Designing a minibinder against a Natranaerovirga phosphoesterase

The starting design is a highly charged minibinder of 64 residues, built from two helices. It has no reliably modelled position on its target, a phosphoesterase from Natranaerovirga. All structures and binding effects described here are computed, and none is measured.

Target sequence, possibly one domain of the protein: MSILVISDTHGKIDNVLQIIKNNKNIDLIIHLGDLVRDAETLEIIEEIKIEYIAGNCDFISKYPKEKIIEYKNKRIFLTHGHQYNVKWEYSTIKKTGKRQNADIVLFGHTHIPYLDEDEIILMNPGSISSPRGGNKLSYGIISIDNSNNIQAIIESFIK

Starting binder sequence: PPSPEARELLAIFEAGQAMLRELREEEEEEEGDDGEERRRLREMIRELKRFLRRVWRLYKEYAQ

Predicted starting complex, target first:
């Protein structure tokens, strides 16, 4: 079973629905904001648990901008990332994740996929709707293997 | 551009989303997971989601 990690959908979920249709092993969806409304729609139409947080474009949202969840005894810190200057550097978000005792830090905002597995897993799934920096449409997949190791990958979505 | 039917279905879906938010707030305000009123709210939430899934499927058919 795996986590589907998505961010920055900006009003478009059709590609997410196709990813879910093509991946029978997803038991958790994480949506990292921009827009919470897209996550709410997914939660209605899919029978899969979804965790979500507000992004910088979720201006009038009562949902938290950050939170910690647990998945198979791993602590996952969710943030949109705009609070940590992620367009320029990752040291602040990494320090914050370590302070929270996170095994995994997930962020969005940049629309650019990023994966770093040094000390702590740090992932931006990119955008499945409007990628930037010449990148393809993308999303993240996270699973915990039988040896209790985190498997994290970023996939390109090809229509 | 979407058909009149698609626009109406999307409006119904969005109104249903607003209703779900309110039901979830009421459910979270109730004490205990096993309370009679909380159980009732959970059932209403499940039924509304089931209805909205059907609305979404119809919307997609008319929005093509």
């Amino acid at each position: 079973m795996s986590i589907l990690v998505i961010s920055d959908t900006h009003g478009k979920i059709d590609n997410v629905l196709q990813i879910i249709k093509n991946n029978k092993n997803i038991d958790l969806i994480i949506h990292l904001g921009d827009l919470v409304r897209d996550a709410e729609t997914l939660e209605i139409i899919e029978e899969i648990k979804i965790e979500y947080i507000a992004g910088n474009c979720d201006f009038i949202s009562k949902y938290p901008k950050e939170k910690i969840i647990e998945y198979k005894n791993k602590r996952i810190f969710l943030t949109h990332g705009h609070q940590y200057n992620v367009k320029w550097e990752y040291s602040t978000i990494k320090k914050t994740g370590k302070r929270q005792n996170a095994d995994i830090v997930l962020f969005g905002h940049t629309h650019i996929p990023y994966l770093d597995e040094d000390e702590i897993i740090l992932m931006n799934p990119g955008s499945i709707s409007s990628p930037r920096g010449g990148n393809k449409l993308s999303y993240g997949i996270i699973s915990i293997d039988n040896s209790n190791n985190i498997q994290a990958i970023i996939e390109s979505f090809i229509k | 551009p979407p058909s009149p039917e698609a626009r109406e279905l999307l409006a119904i879906f969005e109104a249903g989303q607003a209703m779900l938010r309110e039901l979830r707030e009421e459910e979270e305000e109730e004490e205990g997971d096993d309370g009679e009123e909380r159980r009732r709210l959970r059932e209403m939430i499940r039924e509304l989601k089931r209805f909205l899934r059907r609305v979404w499927r119809l919307y997609k058919e008319y929005a093509q």

Each design is made from the best one so far, called the parent, and is judged against it. Residues belong to the binder unless marked as the target's.

1. What does Arg24→Lys, in the first helix, do to the starting design? Prediction: Binding stays about the same. The edit trades one positive side chain for another, and neither version settles convincingly on the target. The starting design remains the parent.

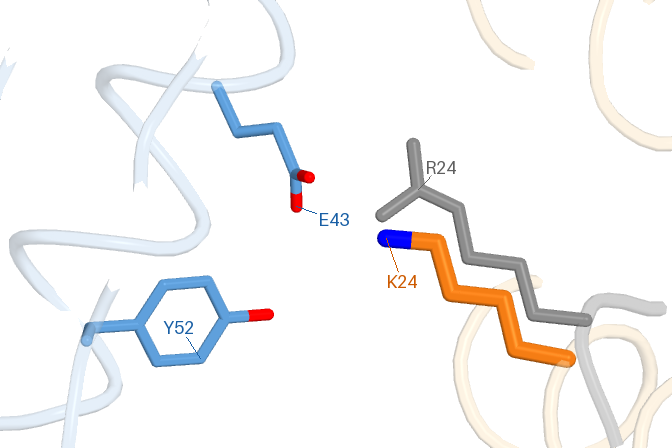
Arg24→Lys near target Glu43 and Tyr52, with the old side chain in gray, the new one in orange and target residues in blue. Here and below, any dashes link polar atoms that lie close in one sampled model; only those that persist from model to model count as bonds in the text.

2. How does Leu20→Gln in the first helix fare together with Arg53→Met in the second? Prediction: The pair is expected to diminish binding. One edit makes a hydrophobic position polar and the other removes a positive charge. With no dependable placement before or after, contacts cannot explain the result, and both edits are dropped.

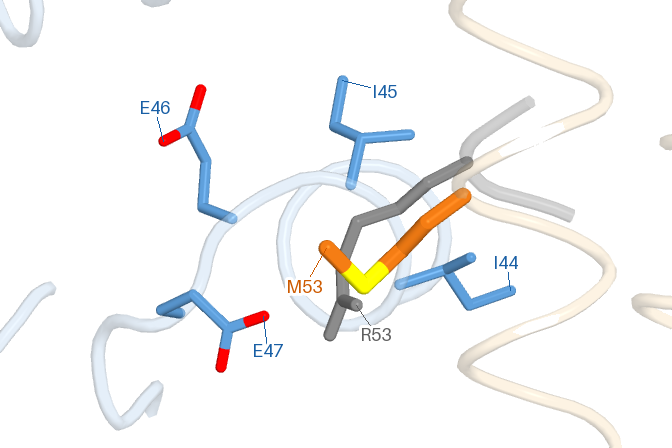
Arg53→Met beside target Ile44, Ile45, Glu46 and Glu47.

3. What follows from Trp56→Asp and Lys60→Arg, both in the second helix? Prediction: Together they diminish modelled binding. A large aromatic ring gives way to a small acid, while position 60 stays positive. The binder still has no clear site, so neither edit can be singled out, and neither is kept.

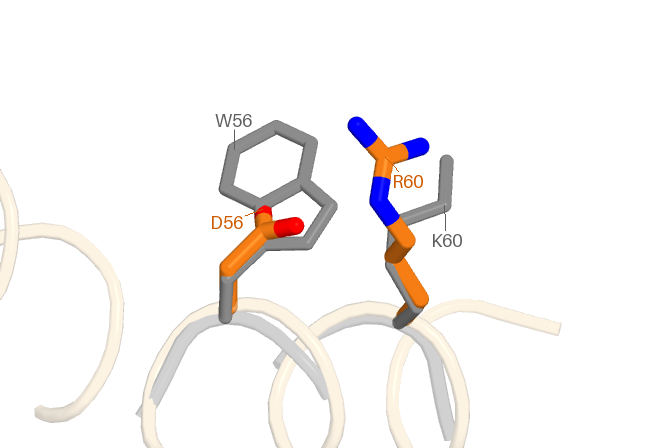
Trp56→Asp and Lys60→Arg, with the old binder overlaid on the new pose.

4. What is the effect of Gln17→Arg in the first helix? Prediction: The edit is predicted to boost binding. The binder now takes up a defined position, with Arg17 lying against target Arg37, Glu40, Thr41 and Ile44 and forming a salt bridge to that glutamate. Arginine's long stem and charged tip plausibly suit this partly hydrophobic, partly acidic helix face, despite the nearby positive charge of target Arg37. This design becomes the parent.

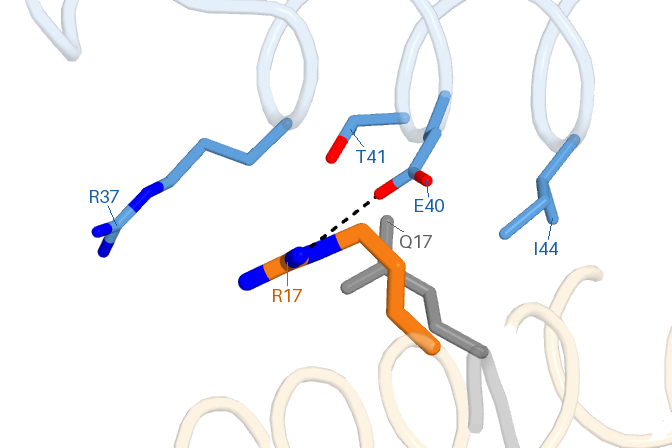
Gln17→Arg among target Arg37, Glu40, Thr41 and Ile44.

5. How does the new parent respond to Arg24→Asn? Prediction: Computed binding is essentially unchanged. Arg24 forms a salt bridge with target Glu43, whereas the shorter, neutral asparagine makes no lasting contact. That bridge therefore seems to contribute little. The parent keeps Arg24.

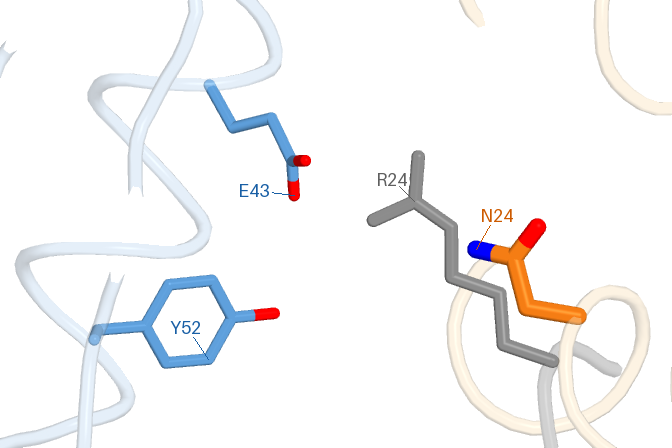
Arg24→Asn near target Glu43 and Tyr52.

6. What does Trp56→Asp do on its own? Prediction: It is expected to diminish binding sharply. Trp56 rests against target Ile45, and with aspartate in its place the binder can no longer be positioned reliably. A small, charged side chain is probably a poor cover for this hydrophobic surface. Trp56 stays.

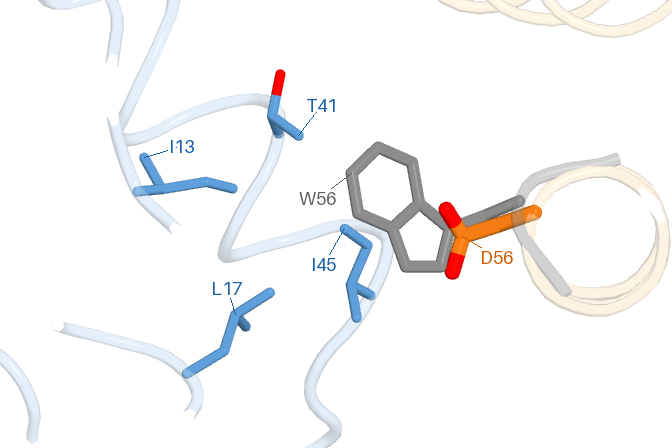
Trp56→Asp with target Ile13, Leu17, Thr41 and Ile45.

7. What about Arg53→Tyr, one helical turn away? Prediction: Modelled binding is greatly diminished. Arg53 lies against target Ile44, hydrogen-bonds to its backbone and forms a salt bridge with target Glu47. The tyrosine design has no well-defined pose, perhaps because a rigid, neutral ring cannot supply the same mix of reach, hydrogen bonding and charge. Arg53 is retained.

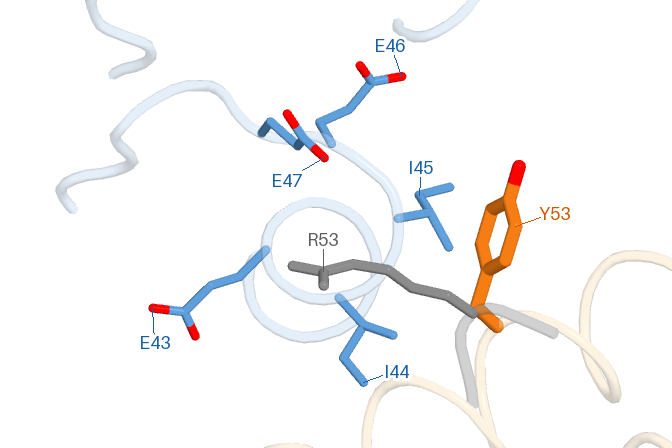
Arg53→Tyr beside the target stretch from Glu43 to Glu47.

8. What happens when Arg24→Lys is combined with Glu25→Phe? Prediction: The pair is predicted to boost binding strongly. Lys24 preserves the salt bridge to target Glu43. Position 25 gives up its salt bridge to target Lys62, but the phenyl ring still lies along that lysine and also meets target Tyr63. Aromatic packing on this loop is a plausible source of the gain, although this design does not separate the two edits. Both pass into the new parent.

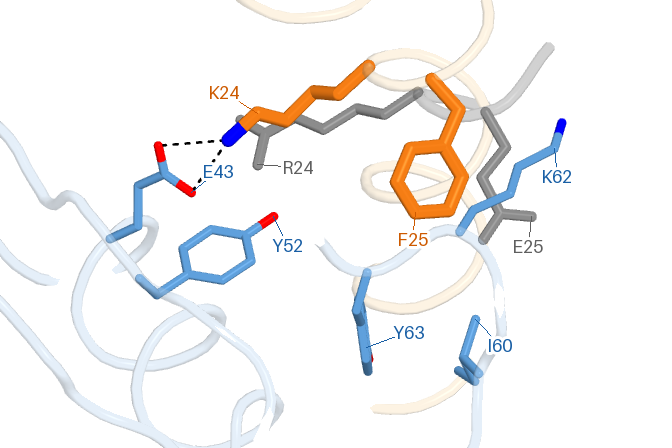
Arg24→Lys and Glu25→Phe with target Glu43, Ile60, Lys62 and Tyr63.

9. How does Leu20→Val affect the interface? Prediction: It boosts computed binding. Leu20 presses against target Ile44, which the smaller valine only grazes. Elsewhere, Lys49 gains a salt bridge to target Glu43 and Arg53 gains contact with target Ile45. Less bulk at position 20 may let the second helix settle more snugly. The Val20 design becomes the parent.

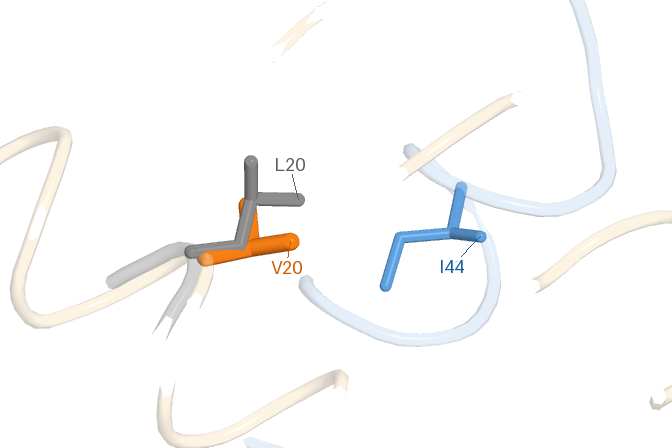
Leu20→Val next to target Ile44.

10. What comes of pairing Arg21→Leu with Phe25→Arg? Prediction: These edits are expected to diminish binding severely. Arg21 touches target Glu40, Ile60 and Tyr63, with a salt bridge to the glutamate and a hydrogen bond to the tyrosine; leucine keeps only the packing against the glutamate. Phe25 sits against target Ile60, Lys62 and Tyr63, while arginine there finds no stable partner. The bridges from Glu29 to target Lys62 and from Lys49 to target Glu43 also disappear, and new contacts, including a bridge from Glu14 to target Arg37, apparently fail to compensate. Either edit could be responsible, and both are discarded.

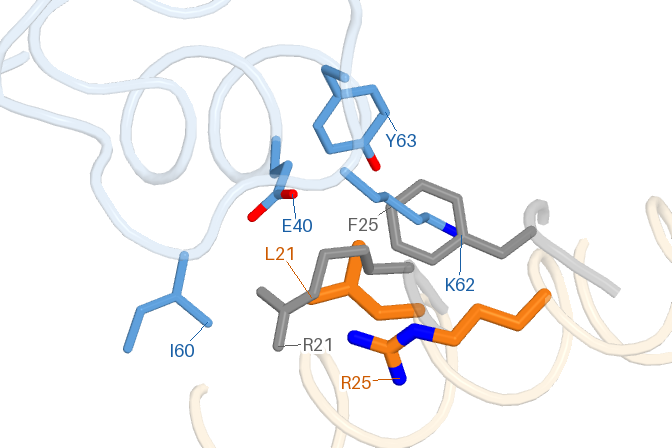
Arg21→Leu and Phe25→Arg with target Glu40, Ile60, Lys62 and Tyr63.

11. What does Glu27→Ala do, late in the first helix? Prediction: No appreciable change in binding is expected. Neither side chain holds a contact with the target, so this charge appears dispensable at the interface. The parent is unchanged.

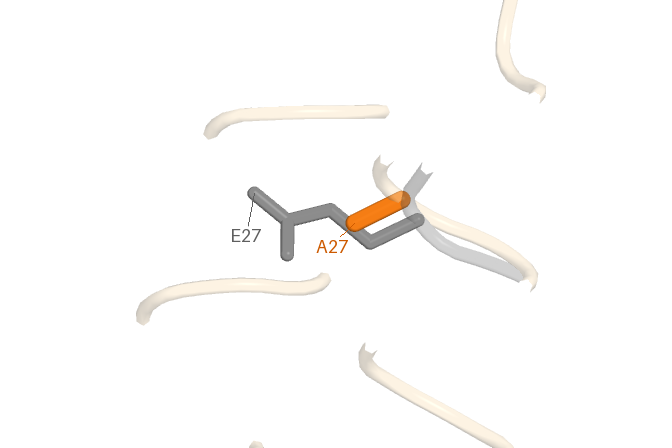
Glu27→Ala, with no target residue near enough to show.

12. How do Arg17→Lys and Lys49→Gly fare together? Prediction: The combination diminishes modelled binding. Lys17 hydrogen-bonds to target Thr41 and the backbone of target Arg37, but lacks arginine's bridge to target Glu40. Gly49 loses the bridge to target Glu43 and only brushes target Ile44; glycine also tends to loosen helices. The cost cannot be divided between the edits here, and neither is kept.

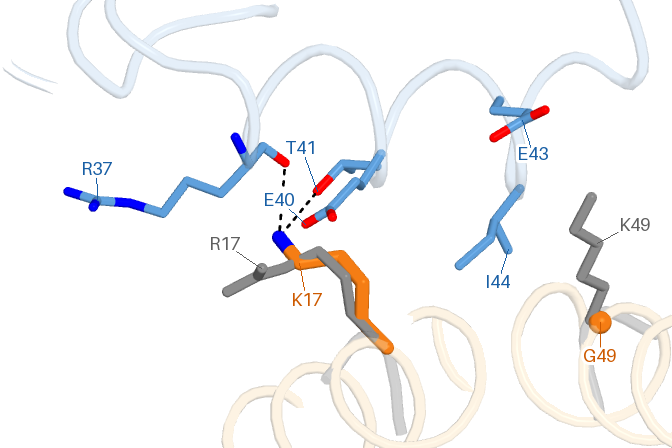
Arg17→Lys and Lys49→Gly with target Arg37, Glu40, Thr41, Glu43 and Ile44.

13. What is the effect of Glu8→Val, early in the first helix? Prediction: Computed binding holds roughly level. Position 8 makes no persistent target contact as either residue, so the added hydrophobic group seems to have nothing to cover. Glu8 remains.

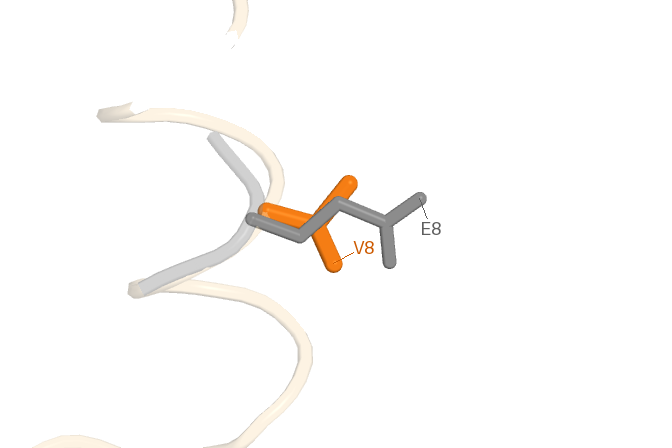
Glu8→Val, with no target residue within drawing range.

14. What follows from Arg17→Trp? Prediction: The edit is predicted to diminish binding greatly. Arginine fits along the target helix from Arg37 to Ile44, whereas the tryptophan design has no trustworthy placement. A broad, uncharged ring probably suits this site less well than a slender, flexible cation. Arg17 stays.

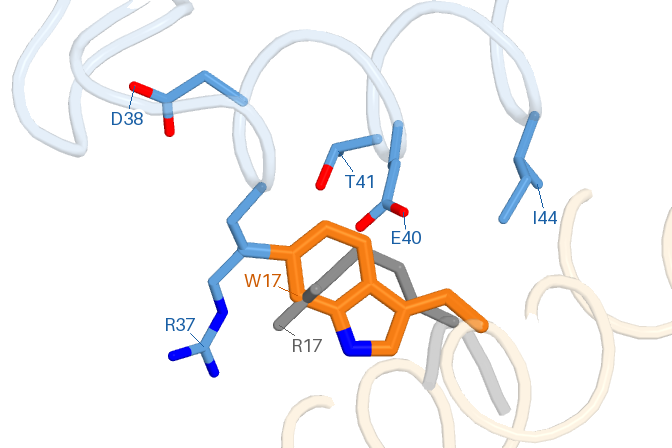
Arg17→Trp among target Arg37, Asp38, Glu40, Thr41 and Ile44.

15. How does the parent respond to Met19→Glu in the first helix? Prediction: Binding is expected to be much the same. Neither residue engages the target steadily. Nearby, Arg17 exchanges its salt bridge to target Glu40 for a hydrogen bond to target Thr41, which suggests that its value goes beyond that bridge. The edit is not carried forward.

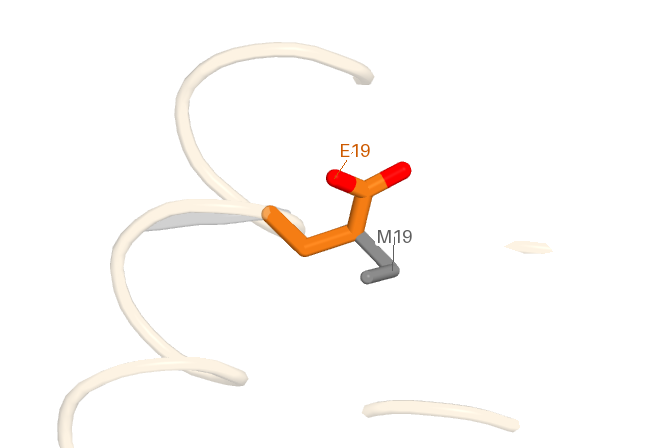
Met19→Glu, with no target residue close enough to appear.

16. What happens with Lys24→Arg and Phe25→His together? Prediction: They diminish computed binding steeply. Arg24 maintains the bridge to target Glu43, but His25 holds none of phenylalanine's loop contacts. Arg21 also loses its packing against target Glu40 and Ile60 and its hydrogen bond to target Tyr63. The contacts suggest that the smaller, more polar ring fits the loop poorly, though the two edits are not tested apart on this parent. Neither is kept.

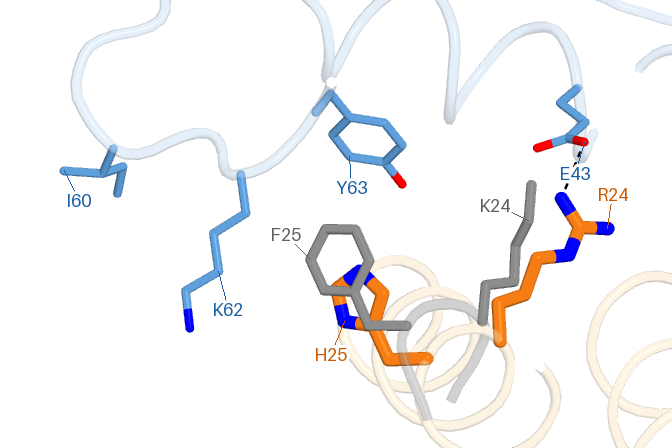
Lys24→Arg and Phe25→His with target Glu43, Ile60, Lys62 and Tyr63.

17. What about Glu28→Ala in the first helix? Prediction: Modelled binding hardly moves. The glutamate has no regular partner on the target, and alanine acquires none. The parent stands.

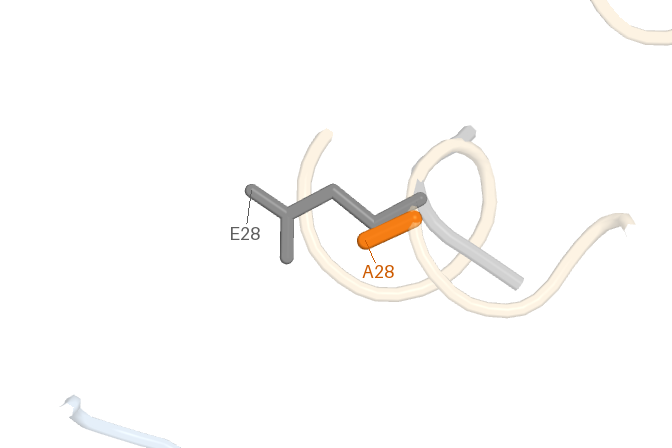
Glu28→Ala, with no target residue near enough to draw.

18. What does Arg17→Lys do on its own? Prediction: It is expected to diminish binding. As in design 12, lysine hydrogen-bonds to target Thr41 and the backbone of target Arg37, while giving up the packing against that arginine and the bridge to target Glu40. Trp56 also loses touch with target Ile13. Since design 15 sheds the same bridge at no clear cost, the shape and reach of arginine's flat guanidinium group may matter as well as its charge. Arg17 is retained.

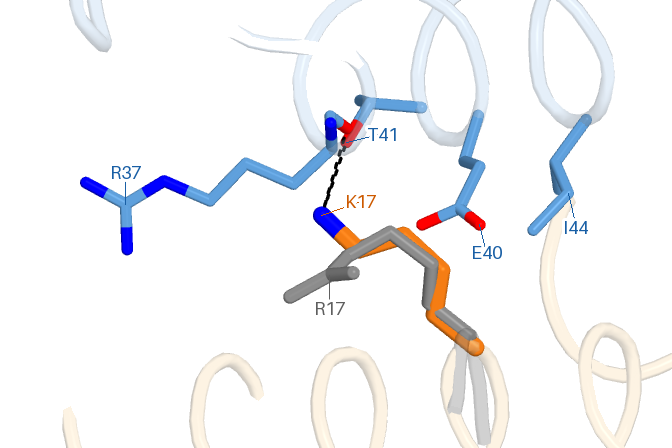
Arg17→Lys among target Arg37, Glu40, Thr41 and Ile44.

19. What is the effect of Phe25→Tyr? Prediction: Computed binding is diminished. Tyrosine still lies against target Lys62 and Tyr63 and adds a hydrogen bond to the lysine's backbone, but no longer meets target Ile60. Arg21 loses its contact with target Ile60 and its hydrogen bond to target Tyr63, and Lys49 loses its bridge to target Glu43. Accommodating the hydroxyl may shift the ring and its neighbours. Phe25 stays.

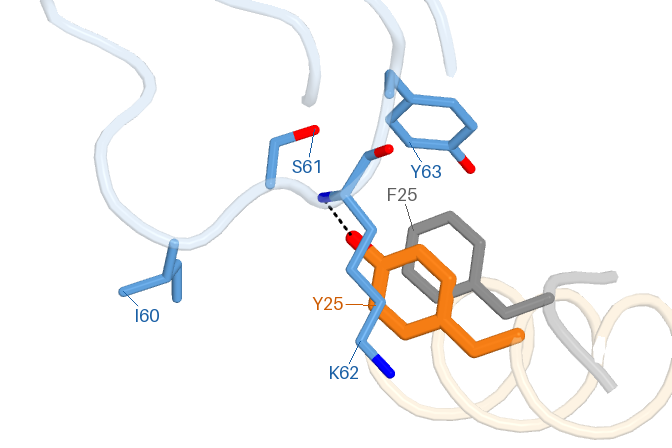
Phe25→Tyr beside target Ile60, Ser61, Lys62 and Tyr63.

The best design overall is design 9, which carries Gln17→Arg, Leu20→Val, Arg24→Lys and Glu25→Phe. Together these edits are predicted to boost binding greatly over the start, and the interface is modelled with confidence.

Final binder sequence: PPSPEARELLAIFEAGRAMVRELKFEEEEEEGDDGEERRRLREMIRELKRFLRRVWRLYKEYAQ

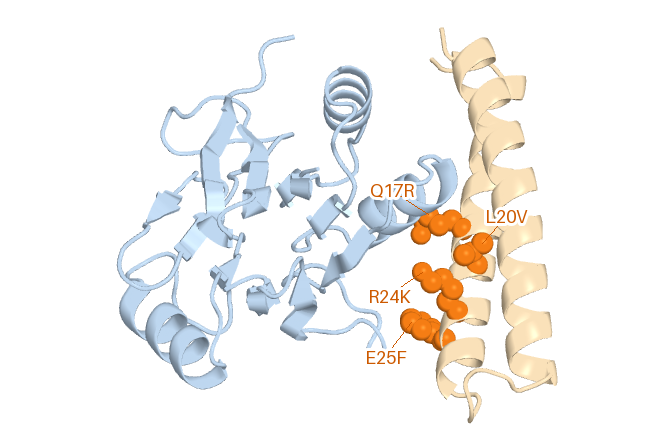
The final complex, with the target in pale blue, the binder in pale orange and side chains that differ from the start as orange spheres.

The predictions favor a binder that covers the hydrophobic patch at target Ile44 and Ile45 and also reaches the loop bearing target Ile60, Lys62 and Tyr63. Phe13, Leu52, Arg53 and Trp56 cover the patch, with arginine strongly preferred to tyrosine at 53 and a large aromatic ring to an acid at 56. Beside target Glu40, position 17 does better with arginine than with glutamine, lysine or tryptophan, and position 20 does better with compact valine than with leucine. At the loop, the favored arrangement is a plain phenyl ring at 25 next to Arg21, which links target Glu40 and Tyr63.

Salt bridges surround this core, from Lys24 and Lys49 to target Glu43, from Glu29 to target Lys62 and from Lys60 to target Asp14. The one at position 24 appears dispensable, and the others are not tested by single edits. The edits tried at positions 8, 19, 27 and 28, which lack steady target contacts, make little predicted difference. The predictions argue against replacing Arg17 or Arg53, putting an acid on the hydrophobic patch, or making position 25 more polar, even when that adds a hydrogen bond.